Interviewer: How does a small protein grip a surface that mixes exposed strands, nonpolar patches and charged loops, with water competing for every polar group? Our target is a YbjN domain-containing protein from Deinococcus: MKLSCVPVLALLVFSSGRAATGEVLDSRPATVLQVVTQAGYSAKLNPGDSKNGPFITLTIDGDVVYLNLEGCKADGCKRVDATTGYDADTSSDEVTEYVNGWNASHYTQAYSDTEEEVAYLDSSYLMTGGYTRANMVAWLKAYLDDLTDFADNLP

The starting design is a 92-residue minibinder: GKKREPEIDLSLDSLKDIYEEFKGKLEEYLRLKAEAPSEQEPDVQASRDMLEAVVSFLDEVFEKAKDNEDPDIKAAVEDLKKLKAQIEEALA

Folding the sequences together gives this model.
Amino acid sequence: MKLSCVPVLALLVFSSGRAATGEVLDSRPATVLQVVTQAGYSAKLNPGDSKNGPFITLTIDGDVVYLNLEGCKADGCKRVDATTGYDADTSSDEVTEYVNGWNASHYTQAYSDTEEEVAYLDSSYLMTGGYTRANMVAWLKAYLDDLTDFADNLP
Amino acid sequence: GKKREPEIDLSLDSLKDIYEEFKGKLEEYLRLKAEAPSEQEPDVQASRDMLEAVVSFLDEVFEKAKDNEDPDIKAAVEDLKKLKAQIEEALA
Repeated sequence: MKLSCVPVLALLVFSSGRAATGEVLDSRPATVLQVVTQAGYSAKLNPGDSKNGPFITLTIDGDVVYLNLEGCKADGCKRVDATTGYDADTSSDEVTEYVNGWNASHYTQAYSDTEEEVAYLDSSYLMTGGYTRANMVAWLKAYLDDLTDFADNLP
Repeated sequence: GKKREPEIDLSLDSLKDIYEEFKGKLEEYLRLKAEAPSEQEPDVQASRDMLEAVVSFLDEVFEKAKDNEDPDIKAAVEDLKKLKAQIEEALA
């Protein structure tokens, strides 16, 4: 009588505080930085000052994108506000019409600053209640896709 | 039309403001560490990570201010160097 031996596969269950795919993450600035850098972006955390809360700068092909961390307390921040600006003739009808048309057809927010002659593209990500790595990365990629389109067509 | 990067503001008012802000971050870390059951608590670790960013940022400030001869700026930079040392000791 031959006994069939099936190899016993030992499953190692890793019990750690490290986030996994689908795990709900905290909203601390360093956690956001880790999400962004692990997604492959060149990023730096700035602690801020009396005028500016903490923020993360992304450098993408020479462009700087600001991820401003808003509503921060010891246990985390409420929101990430992505912001990027481009030089533009903001007094022109062409820029004004472009910005208005953008807002009618996109979920990112465009606006202009006539004193600085800059057009901005912004998006916000709410972290209240937690978020997953995949969801934040999807948001950031969608913002960056819109940003490319916005910049390419800015008069 | 690329977005301008913000330059580090080396005015005396800015240096005094960041001194107070970063001192507050150190005090918050020390409070969280004292109150927490362990240093592995997420809020202690997050505060530690913020202080590491502060140290890195202060090193940039010192490099950019190294040739500034204004005695008030030099004194503010020396205060920030002392604060950096206190932060590094707290993180040790």

Designer: It has to cover nonpolar surface while giving new partners to the polar groups it shields from water. Every structure and binding outcome here is computed, and none is measured.

Interviewer: Would the K2E+F22L variant bind the target less well than the starting design?

Designer: Yes, it is predicted to bind less well. Binder position 2 lies in the N-terminal loop and position 22 in the first helix. Neither design can be placed reliably on the target, so contacts offer no explanation. The start remains the running best.

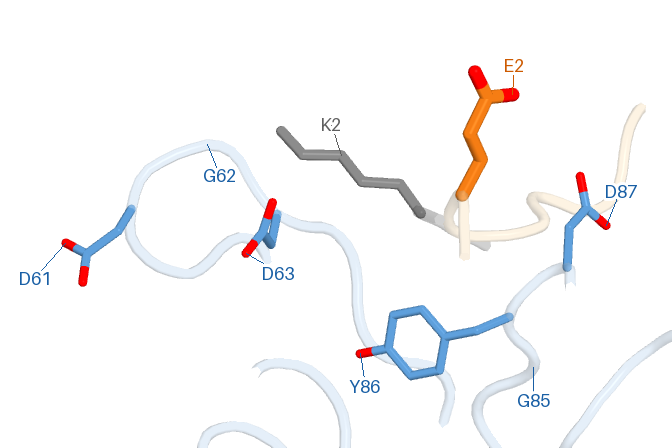
K2E near target Asp63, Tyr86 and Asp87, with the old side chain gray, the new one orange and target residues blue. These views use one predicted model apiece and draw its polar contacts as dashes; the text counts only contacts that most of the models share.

Interviewer: Say what E21H+F22Y does to the interaction.

Designer: It greatly tightens the predicted interaction, and a definite pose appears. In the first helix, His21 lies against target Asp49 and Ser50 and hydrogen-bonds to the Asp49 backbone. Tyr22 rests on target Pro47 and bonds to the Gly48 backbone. Removing a negative charge near an aspartate may also help, but this round cannot divide the credit. Both replacements carry forward.

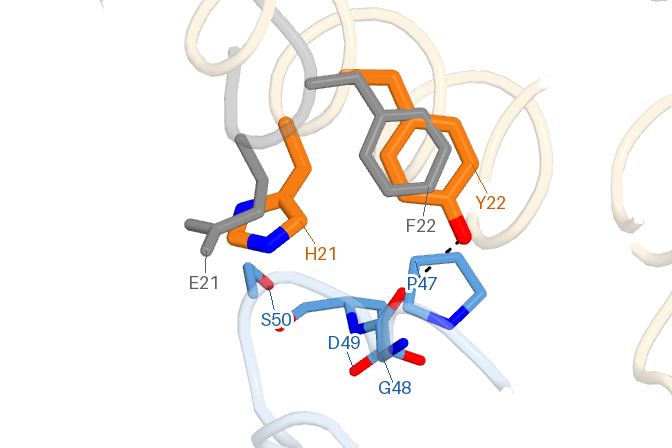
E21H+F22Y with target Pro47, Gly48, Asp49 and Ser50.

Interviewer: Does the P6R variant bind less or more avidly than the running best?

Designer: Far more avidly, by prediction. Pro6 in the binder's loop leans on target Val64. Arg6 instead lies against target Tyr66, bonds to it through its own backbone, and hydrogen-bonds to Asn68. Proline lacks a backbone NH and restricts the chain, so both backbone and side chain may contribute. Arg6 is kept, although binder Asp17 loses a bond to the target's Ser50 backbone.

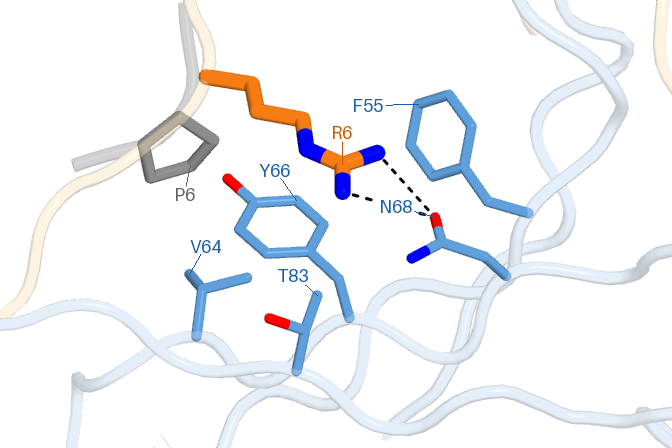
P6R with target Val64, Tyr66 and Asn68.

Interviewer: Would the Y22F variant bind less well?

Designer: Yes, less well in the prediction. The ring still sits on target Pro47, but without the hydroxyl the bond to the Gly48 backbone disappears. This single replacement suggests that the bond matters, and Tyr22 stays.

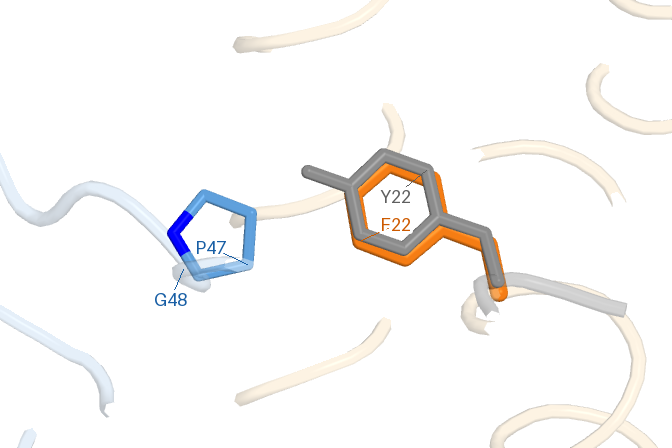
Y22F with target Pro47 and Gly48.

Interviewer: What does K3R do to the interaction?

Designer: Nothing notable; the modelled interaction holds. Either loop residue lies across target Asp63, Thr84 and Tyr86. Arginine exchanges a salt bridge with Asp63 for a hydrogen bond to Tyr86, apparently an even trade, and is not adopted.

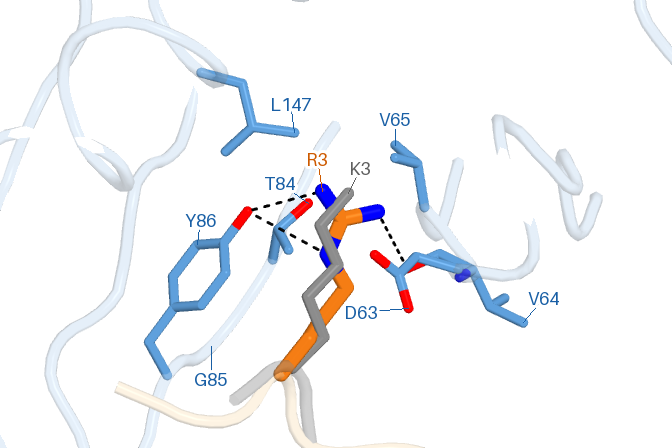
K3R with target Asp63, Thr84 and Tyr86.

Interviewer: Does R6Q+F57E bind less or more avidly?

Designer: Less avidly, as computed. Gln6 retains the contacts with target Tyr66 but loses Asn68. In the second helix, Phe57 covers target Asn46 and Pro47, whereas Glu57 touches Pro47, bonds to Asn46 and forms a salt bridge with Lys44. Binder Tyr22 also loses its bond to Gly48. The new polar contacts seem not to repay these losses, and both replacements are dropped.

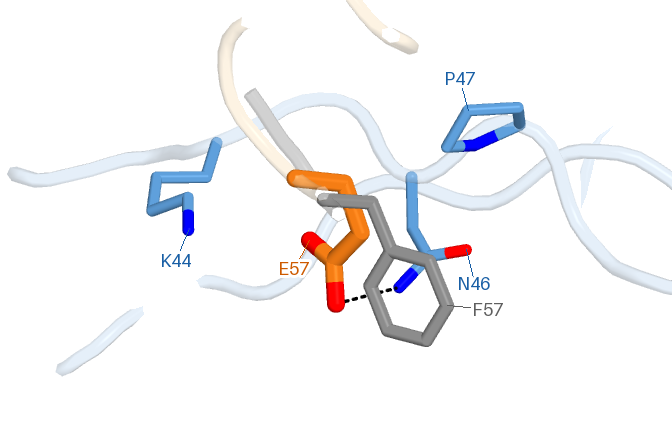
F57E with target Lys44, Asn46 and Pro47.

Interviewer: Would D43Q+M50V bind less well than the running best?

Designer: Yes, weaker binding is predicted, so neither is kept. Both sit in the second helix, where Asp43 has only a glancing contact to lose. Met50, however, reaches target Pro29, Pro47 and Pro54, while the shorter valine makes no lasting contact. Uncovering those prolines is the likelier cause.

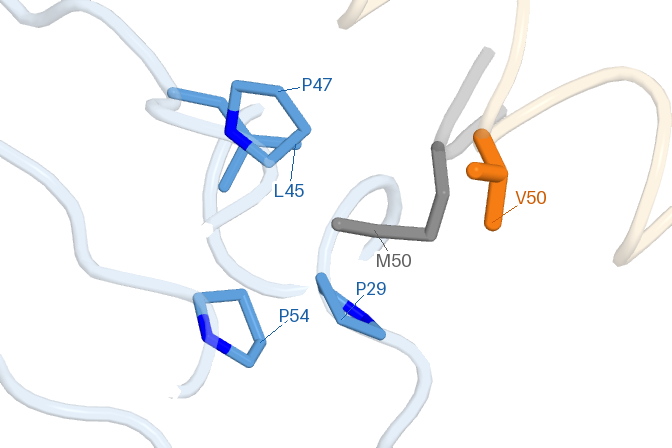
M50V with target Pro29, Leu45, Pro47 and Pro54.

Interviewer: Say what D17W+H21L does to the interaction.

Designer: The predicted interaction holds. In the first helix, Trp17 rests on target Ser50, giving up a hydrogen bond but removing a negative charge near target Asp49. Leu21 loses the histidine's contacts and only grazes Gly48. Elsewhere, binder Asp9 gains a salt bridge with target Lys51. Gains and losses may cancel, and the running best stands.

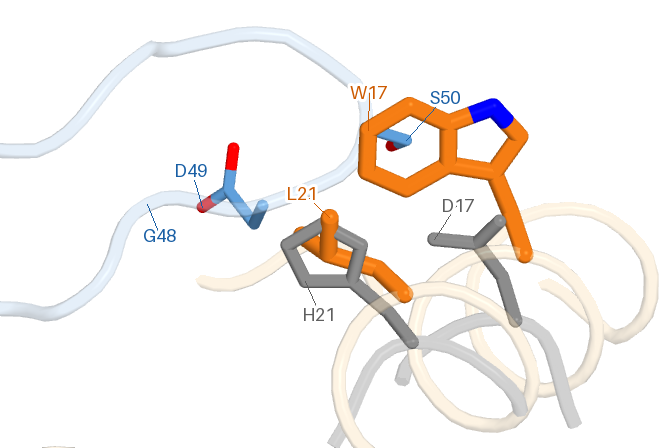
D17W+H21L with target Gly48, Asp49 and Ser50.

Interviewer: Is R4L+I18E a less or more avid binder?

Designer: About equally avid, by prediction, and it is not carried forward. Leu4 loses the arginine's salt bridge with target Asp87 and its bond to Glu116, but touches Val118 and preserves the backbone pairing with Gly85. That pairing may matter more than charge. Glu18, in the first helix, brings a like charge near target Asp49 without an evident net cost.

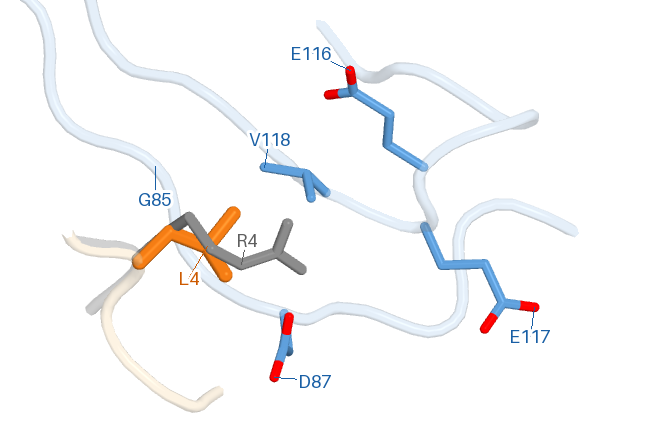
R4L with target Gly85, Asp87, Glu116 and Val118.

Interviewer: Would E5V+A53S bind less well?

Designer: Yes, predicted binding is far weaker, and no reliable pose remains. In the running best, loop residue Glu5 touches target Val64, and Ala53 in the second helix meets Leu45 and Pro47. A hydroxyl might suit that nonpolar patch poorly, or valine might disturb the loop, but neither idea is tested alone. Both are discarded.

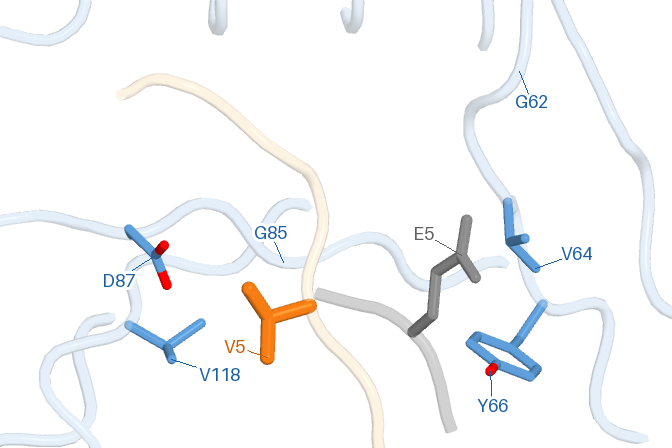
E5V with target Val64, Tyr66 and Gly85.

Interviewer: What does D17N+A46I do?

Designer: It greatly loosens the modelled interaction and is set aside. Asn17 loses the hydrogen bond to target Ser50, and binder His21 slips off that serine too. Position 46, in the second helix, touches target Arg28 either way. These modest changes do not explain so large a drop.

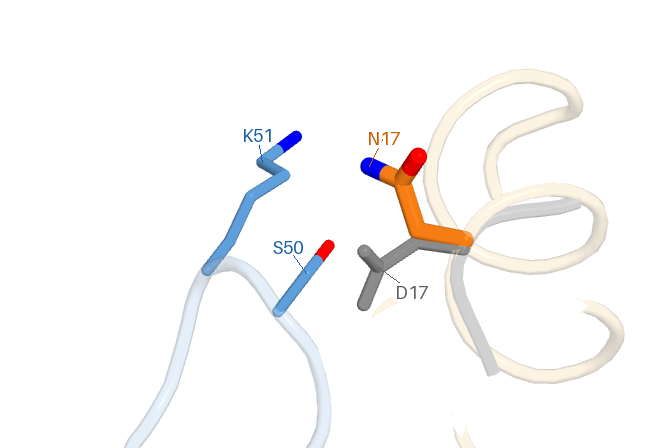
D17N with target Ser50 and Lys51, the old binder laid onto the new pose.

Interviewer: Does H21T bind less or more avidly?

Designer: About equally, as computed. Thr21 still touches target Asp49 but loses the bond to its backbone, while binder Asp17 gains one to the Ser50 backbone. His21 stays, though it appears replaceable.

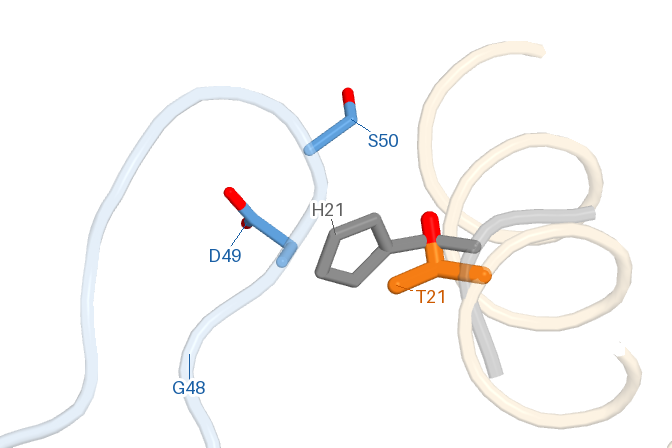
H21T with target Gly48, Asp49 and Ser50.

Interviewer: Would K3Q+D49T bind less well than the running best?

Designer: No, it is predicted to bind better, and both carry forward. Gln3 gives up the salt bridge with target Asp63, but keeps the packing and adds a hydrogen bond to the Val64 backbone. Binder position 49, in the second helix, touches target Ala30 before and after, and neutral threonine may suit that neighbour better. Binder Asp43 also gains a salt bridge with Arg28, and Met50 reaches Leu45, though some packing is lost elsewhere. Either replacement could be responsible.

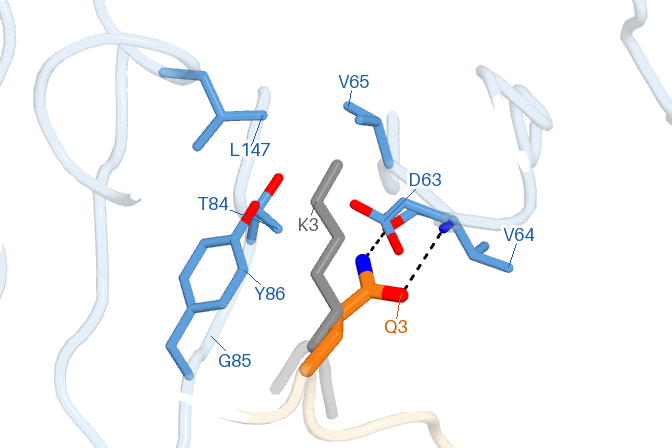
K3Q with target Asp63, Val64, Thr84 and Tyr86.

Interviewer: Say what R4Y+T49V does to the interaction.

Designer: Nothing notable is predicted, and neither is kept. Tyr4, like leucine earlier, loses the salt bridge with target Asp87 while pairing with the Gly85 backbone and touching Val118. Val49 meets target Ala30 as threonine does, so that hydroxyl seems dispensable.

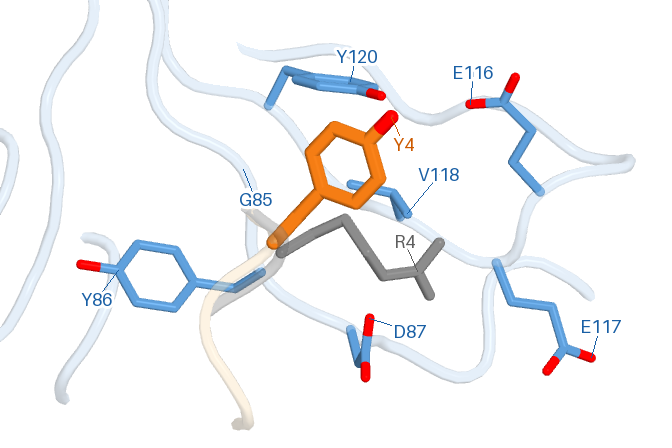
R4Y with target Gly85, Asp87 and Val118.

Interviewer: Does D17H+E60L bind less or more avidly?

Designer: Less avidly, in the prediction. His17 touches target Ser50 without the aspartate's hydrogen bonds, and binder His21 loses its hold on that loop. In the second helix, Leu60 forfeits the salt bridge with target Lys44. Either loss could account for the decline, and the running best is unchanged.

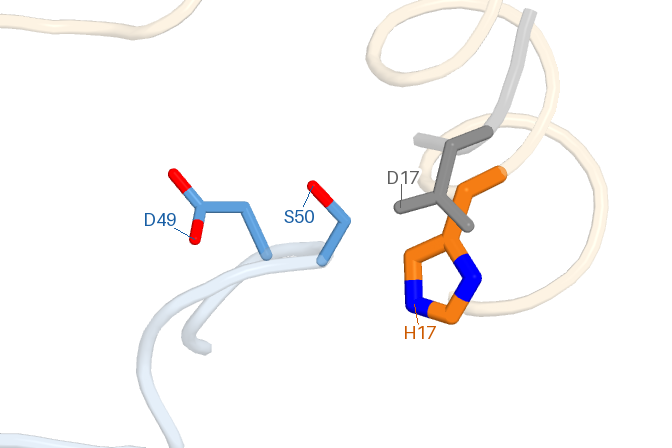
D17H with target Asp49 and Ser50.

Interviewer: Which design ranks highest overall?

Designer: The one carrying K3Q+P6R+E21H+F22Y+D49T, with a confidently modelled interface and far better predicted binding than the start: GKQREREIDLSLDSLKDIYEHYKGKLEEYLRLKAEAPSEQEPDVQASRTMLEAVVSFLDEVFEKAKDNEDPDIKAAVEDLKKLKAQIEEALA

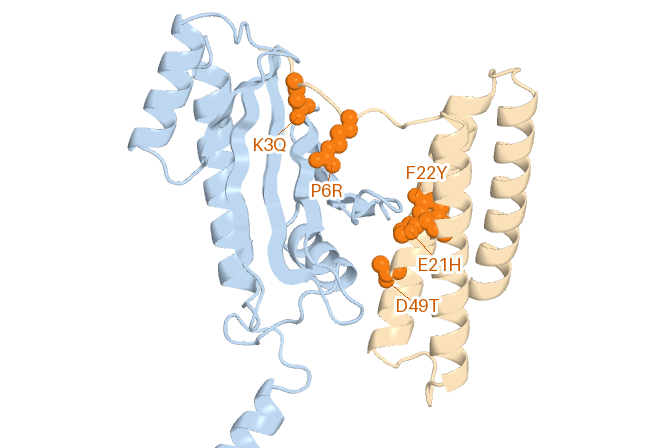
The final complex, with the target pale blue, the binder pale orange and side chains differing from the start as orange spheres.

Interviewer: What does this target want from a binder?

Designer: The predictions favor a loop whose backbone pairs with target Asp87 and Gly85 through positions 2 and 4, with Gln3 bonding to Val64 and Arg6 engaging Tyr66 and Asn68. In the first helix they favor Tyr22, its ring on target Pro47 and its hydroxyl at Gly48. Binder positions 4 and 21 accept varied side chains.

The evidence for the second helix comes from paired replacements and is less certain. It favors a long nonpolar Met50, a small Ala53 and an aromatic Phe57 around target Leu45 and Pro47, a neutral residue against Ala30, and an acidic Glu60 opposite Lys44. The predictions argue against proline at binder position 6 and losing the hydroxyl at 22 and, more tentatively, against shortening 50 or making 53 or 57 polar.